# Designing an antibody Fv against a non-specific lipid-transfer protein

The site on this non-specific lipid-transfer protein from flowering plants (Mesangiospermae) posed a problem of mixed chemistry. Nonpolar side chains lay close to arginines on its helices and loops, so a binder had to cover greasy surface without stranding charges away from water. All structures and binding outcomes here were computed, and none was measured.

Target: MKIHPVKGDRRVVVDSISLVDRLGPCINYLRAVGPLSPECCRGVSSLNRAAETTSDRQTACRCLKSANRRIPGLNQGAASSLPGKCNVNIGYPISPSVDCSKVK

Starting Fv: VH: EVQLVESGAEVKKPGASVKVSCKASGYIDEIDAITWVRQAPGQGLEWMGWIDLIRGRTNYAQRLQGRVTMTTDTSTSTAYMELRSLRSDDTAVYYCARGLKPLLRTLGAGLDPWGQGTLVTVSS VL: DIQMTQSPSSLSASVGDRVTITCRASQSISDNLNWYQQKPGKAPKLLISAASYLDSGVPSRFSGSGSGTDFTLTISSLQPDDFATYYCQQSRALPLTFGQGTKLEIK

Numbering is sequential along each chain. Binder residues are marked VH or VL, and unmarked residues belong to the target. Each trial was built on and compared with the incumbent, the best design up to that point.

At the start, CDR-H1 lay against S66, R69 and R70, while CDR-H3 reached S16, I17, V20, R31 and I71. The light chain covered P72 and G73, and VL D31 formed a salt bridge with R31.

## Trial 1: VH I31F/R55N

VH I31 rested against S66 and R70, and VH R55 only grazed D15 and S16. Predicted affinity decreased with the two substitutions. The variant could not be placed reliably on the target, leaving no new contacts to read. A rigid phenyl ring may have fitted poorly against the helix, although the lost arginine could also have mattered.

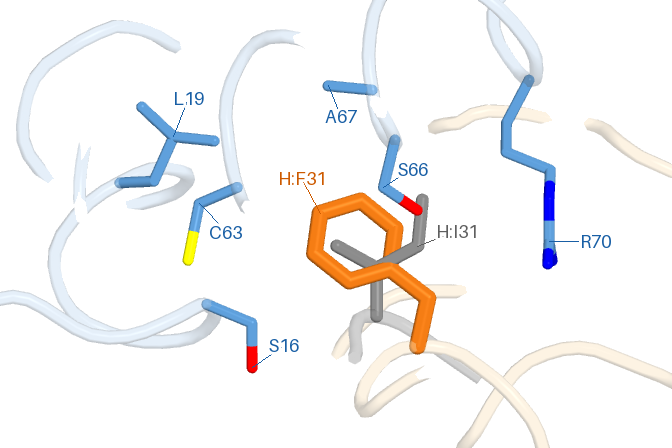
VH I31F near target S66 and R70, with the old side chain gray, the new one orange and target residues blue. Each close-up shows one of several predicted models, with close polar atoms joined by dashes; only those that persist from model to model count as bonds in the text.

## Trial 2: VH L103E/T106W

In CDR-H3, VH L103 lay against I17, whereas VH T106 had no lasting partner. Computed binding went up sharply, and both substitutions entered the incumbent.

The Fv settled into a different position, with VH W106 spread across V20, L23, G24 and I27. VH E103 still touched I17, while VH L104 gained D21 and VH L107 gained A67. The indole probably supplied much of the benefit by covering a nonpolar helix face, where G24, having no side chain, leaves room for a flat ring. The glutamate's share was not isolated.

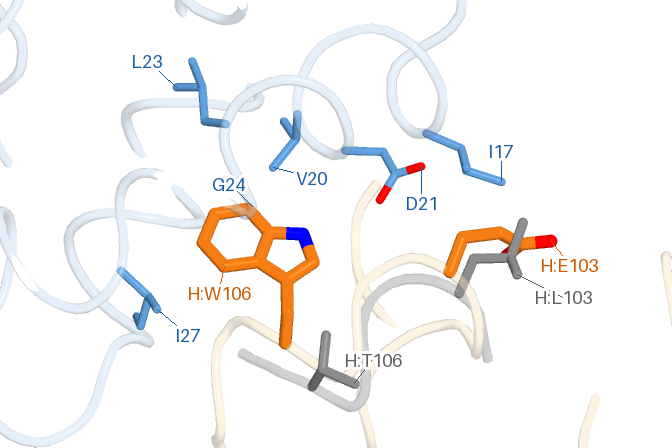
VH L103E/T106W with target I17, V20, L23, G24 and I27.

## Trial 3: VH E30L and VL Y53W

VH E30 formed a salt bridge with R62, and VL Y53 touched R31, P72 and G73. The pair was predicted to be tolerated, with no clear gain, so the incumbent stayed.

VH L30 met C63 and made a backbone hydrogen bond to S16, perhaps offsetting the lost salt bridge. VL W53 kept P72 and G73 but not R31, so the larger ring found no additional partner.

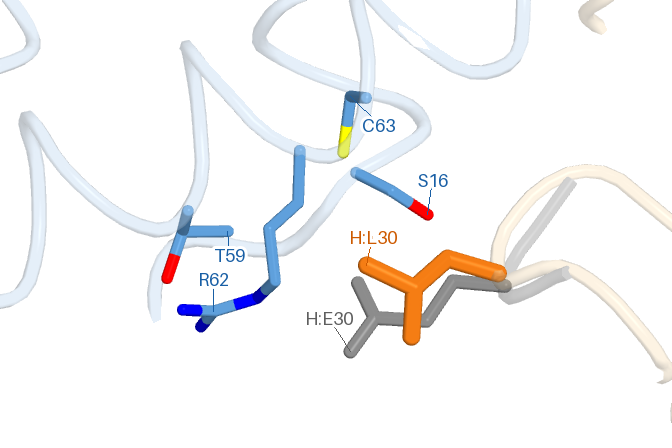
VH E30L beside target S16, R62 and C63.

## Trial 4: VH R55H/R98Q/W106S

In the incumbent, VH R55 paired with D15, VH R98 sat near the similarly positive R70, and VH W106 covered V20, L23, G24 and I27. Predicted affinity was lower for the triple variant, which was dropped.

VH H55 lost hold of D15, VH Q98 skimmed R70, and VH S106 scarcely reached V20. The contacts of VH K101 with I17 and VH L104 with D21 also disappeared. Any relief from charge repulsion was apparently outweighed by the lost salt bridge and nonpolar cover.

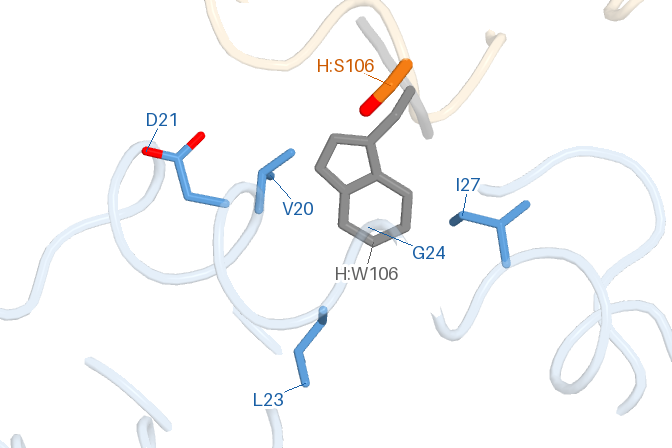
VH W106S facing target V20, L23, G24 and I27.

## Trial 5: VH D29E/W106L

VH D29 touched S66 and formed a salt bridge with R69, while VH W106 lay on the helix from V20 to I27. These substitutions were predicted to be severely damaging.

Neither new side chain held a contact, and the Fv moved. VH E30 lost R62 and VH I31 left S66 and R70, while new contacts appeared elsewhere, including VH I54 with M1. Leucine's hydrophobicity may have been no replacement for the breadth of an indole, though the longer acid at VH 29 could also have unsettled the fit.

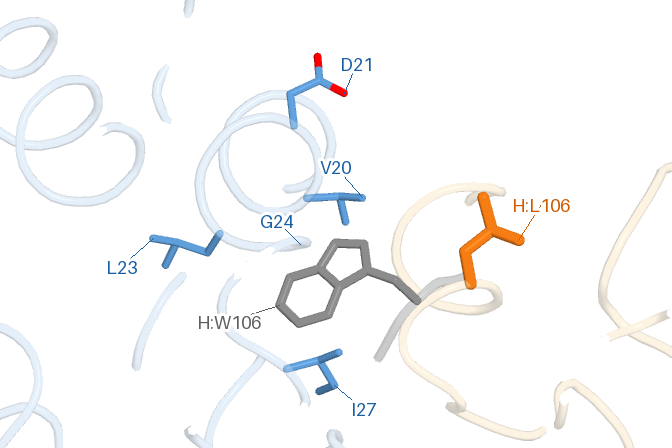
VH W106L with target V20, L23, G24 and I27.

## Trial 6: VH G108P/A109D

VH G108 lightly brushed R31 and P72, and VH A109 rested on R70. Computed binding went down steeply.

The new contacts looked attractive: VH P108 met P72, VH D109 formed a salt bridge with R70, and VH W106 gained a hydrogen bond to D21. However, VH L107 lost A67 and its backbone hydrogen bond to R31, and VH L104 lost D21. Proline may have distorted a turn that relied on glycine's flexibility, or the aspartate may have been costly to bury.

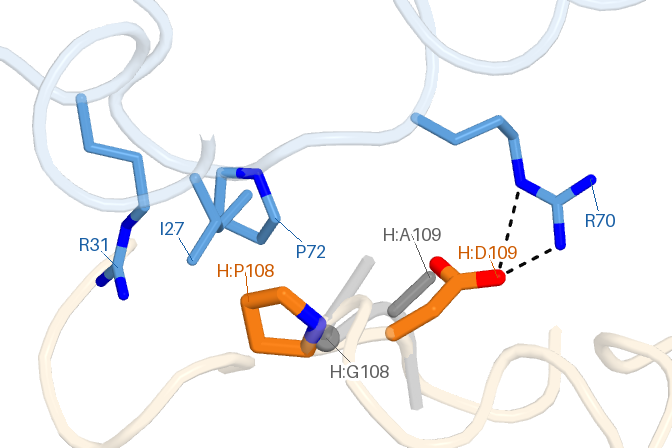
VH G108P/A109D near target R31, R70 and P72.

## Trial 7: VH I31Y/G108D

This trial replaced VH I31, which contacted S66 and R70, and VH G108, which lay at the edge of R31 and P72. Predicted affinity was far lower, and no dependable model of the complex emerged. The result echoed the earlier aromatic at VH 31 and the earlier loss of glycine at VH 108, so crowding at either position was plausible.

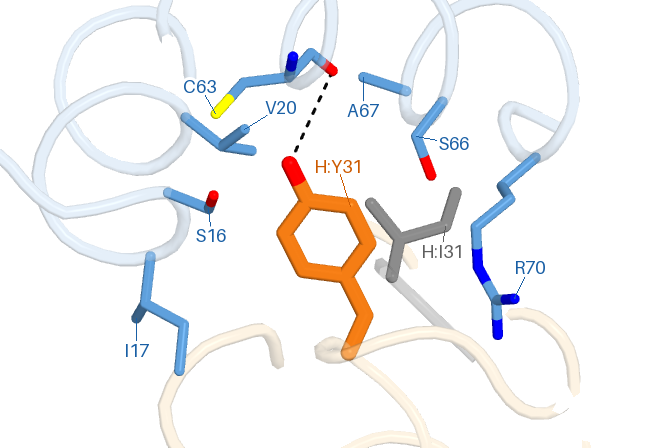
VH I31Y among target C63, S66, A67 and R70.

## Trial 8: VH E30L/G108K and VL A50G

Before substitution, VH E30 paired with R62, VH G108 grazed R31 and P72, and VL A50 sat against P72. Together the changes decreased predicted affinity.

VH L30 touched S16 and C63. VH K108 pressed against P72 and R31, bringing two positive charges together, and VH L107 lost its backbone hydrogen bond to R31. VL G50 kept only faint contact with R31 and P72. Since VH E30L had appeared in a tolerated pair, the added lysine or the missing methyl group was the likelier cause.

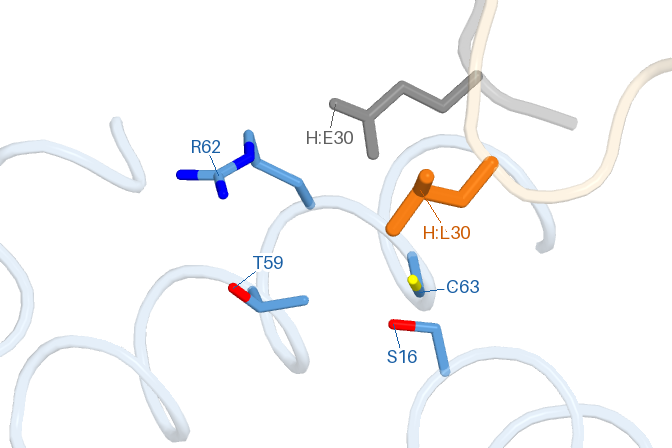
VH E30L with target S16, T59, R62 and C63.

## Trial 9: VH E30Y/K101I

VH E30 supplied the salt bridge to R62, and VH K101 leaned on I17. Computed binding was essentially unchanged, and the incumbent was retained.

VH Y30 lay against R62 and C63, and VH I101 kept the I17 contact. R70 lost VH I31 as a partner but gained VH L107. Neither original charge seemed essential, with close packing serving about as well.

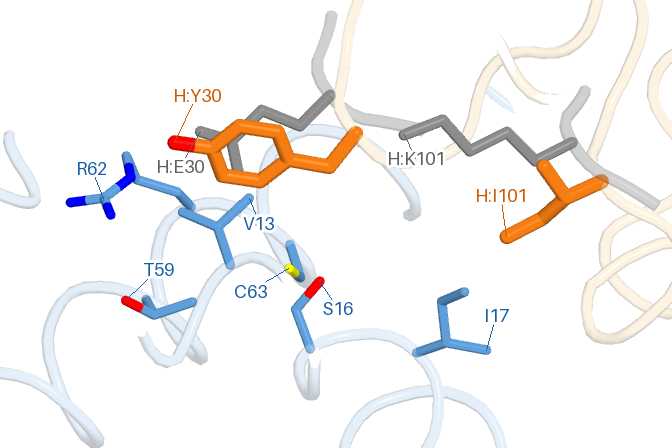
VH E30Y/K101I near target I17, R62 and C63.

## Trial 10: VH E30D/I31G

These neighbours had engaged one helix, VH E30 at R62 and VH I31 at S66 and R70. With both shortened, predicted affinity decreased greatly.

VH D30 turned to S16, hydrogen bonding to its side chain and backbone. VH G31 made only a glancing contact with S16, and VH L104 lost D21. Because the R62 salt bridge had been dispensable before, removing the isoleucine looked the more serious change. With the aromatic variants, this suggested that VH 31 needed a medium-sized side chain, although it was never changed alone.

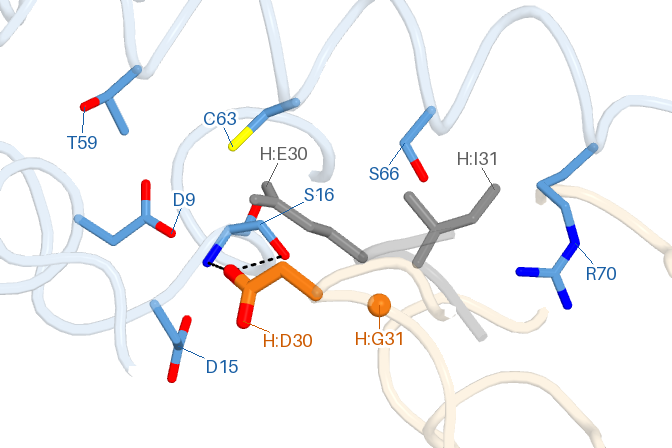
VH E30D/I31G with target S16, S66 and R70.

## Trial 11: VH D29S/K101A

VH D29 contacted S66 and paired with R69, while VH K101 touched I17. Trimming both was predicted to be advantageous, and the variant became the incumbent.

VH S29 only skimmed S66, giving up the salt bridge, and VH A101 still reached I17. VH E30 and VH R55 gained hydrogen bonds to S16, and VH I31 exchanged R70 for A67. Smaller side chains may have let the loops settle more comfortably. The R69 salt bridge was evidently expendable, so its loss alone was an unlikely explanation for trial 5.

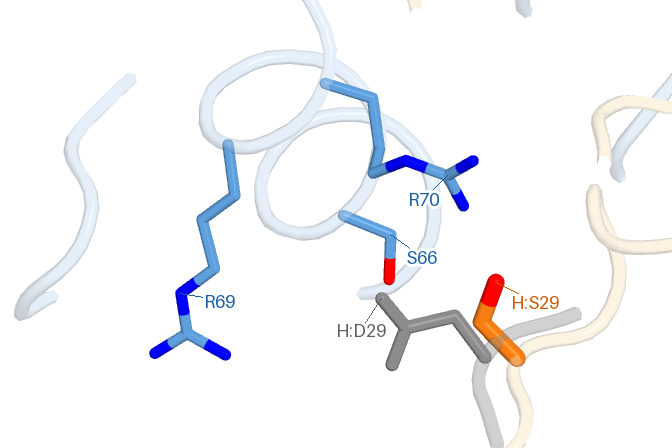
VH D29S beside target S66, R69 and R70.

## Trial 12: VH E103S/L104P and VL Y53F

VH E103 touched I17, VH L104 spanned I17, V20 and D21, and VL Y53 met R31, P72 and G73. Computed binding dropped by a wide margin.

The Fv changed position. VH S103 brushed V20 and D21, VH P104 made no lasting contact, VH A101 left I17, and VH W106 lost a hydrogen bond to D21. VL F53 retained P72 and G73. The disruption therefore seemed centred on CDR-H3, where proline removed a projecting nonpolar side chain and constrained the backbone.

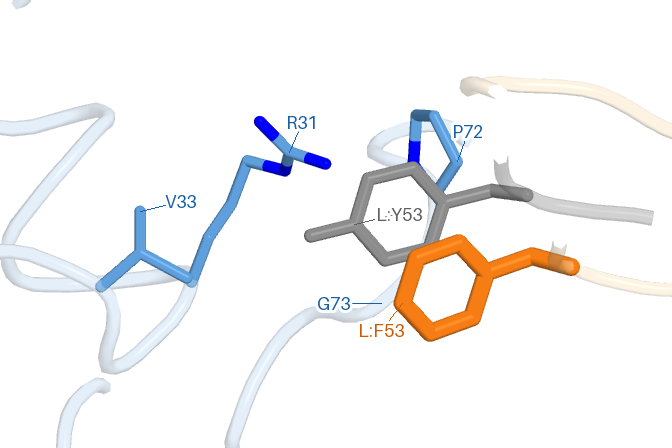
VL Y53F near target R31, P72 and G73.

## Trial 13: VH D32N/E103Y and VL Y53G

VH D32 formed a salt bridge with R70, VH E103 lay beside I17, and VL Y53 covered R31, P72 and G73. The combination was predicted to be highly damaging, and its placement on the target was uncertain. Neutralizing the partner of R70, adding bulk near I17 and removing the ring over P72 could each have contributed, but their effects could not be separated.

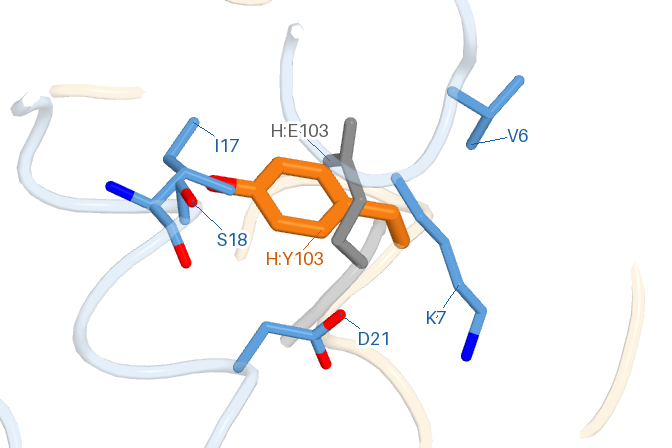
VH E103Y, laid onto the earlier design's pose, near target I17, S18 and D21.

## Trial 14: VH I54P/L104I and VL S52K

VH L104 contacted I17, V20 and D21, whereas VH I54 and VL S52 had no regular target partners. Predicted affinity increased, and all three substitutions were carried forward.

VH P54 and the nearby VH D52 now met I17, and VH I104 kept the leucine's partners. VL K52 remained out of contact. VH I31 gained C63, and VH A109 made a backbone-to-backbone hydrogen bond with R70, while the hydrogen bonds that S16 had gained in trial 11 were lost. Closer enclosure of the nonpolar I17 was a plausible reason, though no single substitution could be credited.

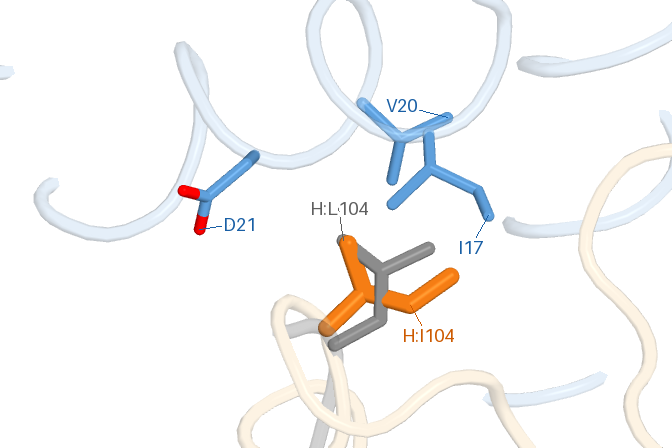
VH L104I against target I17, V20 and D21.

## Trial 15: VH R55N/W106F

VH R55 lay against D15 and I17 and formed a salt bridge with D15. VH W106 covered V20, D21, L23, G24 and I27 and hydrogen bonded to D21. Computed binding went down, so the incumbent stood.

VH N55 offered D15 only a neutral hydrogen bond and no longer touched I17. VH F106 covered the same residues as tryptophan but lacked the ring NH to donate to D21. Either weakened polar interaction could have accounted for the decline.

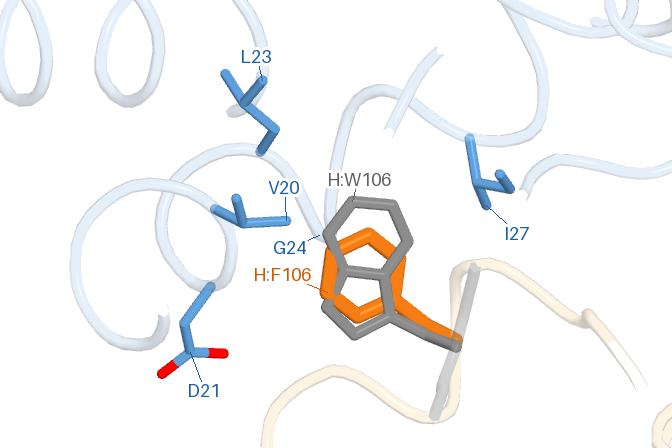
VH W106F over target V20, D21, L23, G24 and I27.

## Trial 16: VH R55G and VL D55Q

VH R55 engaged D15 and I17, while VL D55 had no persistent contact with the target. Predicted affinity was lower with this pair, and it was not kept.

Neither new residue engaged the target, and VH E30 lost its backbone hydrogen bond to S16. Since the VL position lay outside the contacts, losing the arginine was the likelier cause, consistent with the histidine and asparagine variants.

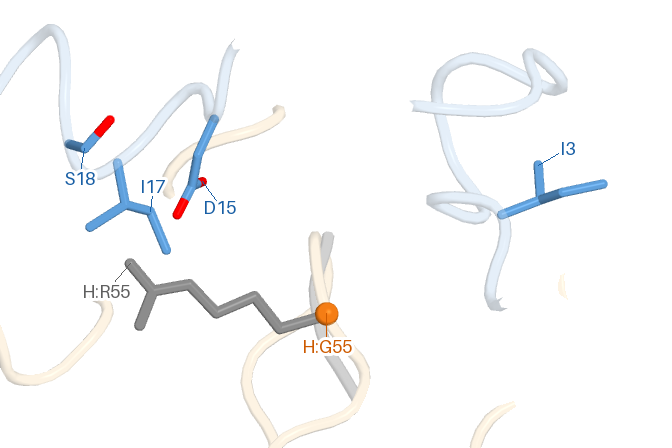
VH R55G near target D15 and I17.

## The final design

The best design was the incumbent from trial 14, carrying VH D29S/I54P/K101A/L103E/L104I/T106W and VL S52K. Its interface was modelled with confidence, and its predicted affinity was far higher than that of the starting Fv.

Final Fv: VH: EVQLVESGAEVKKPGASVKVSCKASGYISEIDAITWVRQAPGQGLEWMGWIDLPRGRTNYAQRLQGRVTMTTDTSTSTAYMELRSLRSDDTAVYYCARGLAPEIRWLGAGLDPWGQGTLVTVSS VL: DIQMTQSPSSLSASVGDRVTITCRASQSISDNLNWYQQKPGKAPKLLISAAKYLDSGVPSRFSGSGSGTDFTLTISSLQPDDFATYYCQQSRALPLTFGQGTKLEIK

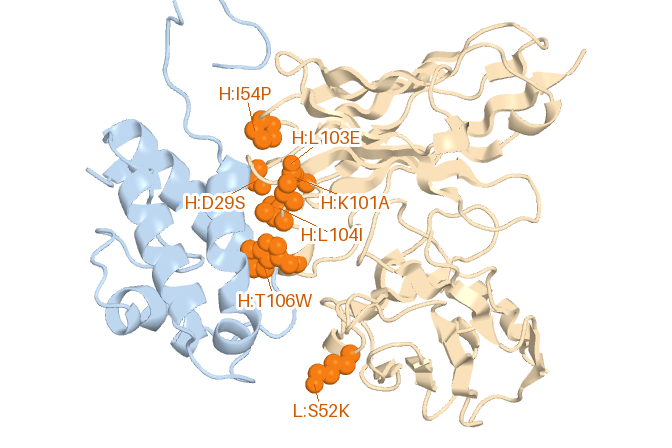
The whole final complex, with the target pale blue, the binder pale orange and side chains that differ from the start as orange spheres.

## What this target wants from a binder

The predictions favored broad nonpolar cover of the helix from I17 to I27. Tryptophan suited VH 106, where it spanned V20, L23, G24 and I27 and hydrogen bonded to D21. Leucine or isoleucine suited VH 104, with compact residues at VH 54 and VH 101 closing around I17. On the other helix, the favored design kept isoleucine at VH 31 against C63, S66 and A67, and leucine at VH 107 against A67, R70 and I71. VL Y53 covered P72 and G73, where tryptophan also appeared acceptable.

Among the charge pairs, arginine at VH 55 opposite D15 had the most support. VH D32 with R70 and VL D31 with R31 were retained but never tested separately, while the salt bridges to R62 and R69 appeared dispensable.

The predictions argued against smaller side chains at VH 106, aromatics or glycine at VH 31, proline at VH 104, and replacement of VH G108, especially with a positive charge beside R31. Since substitutions always came in groups, each of these preferences remained an inference.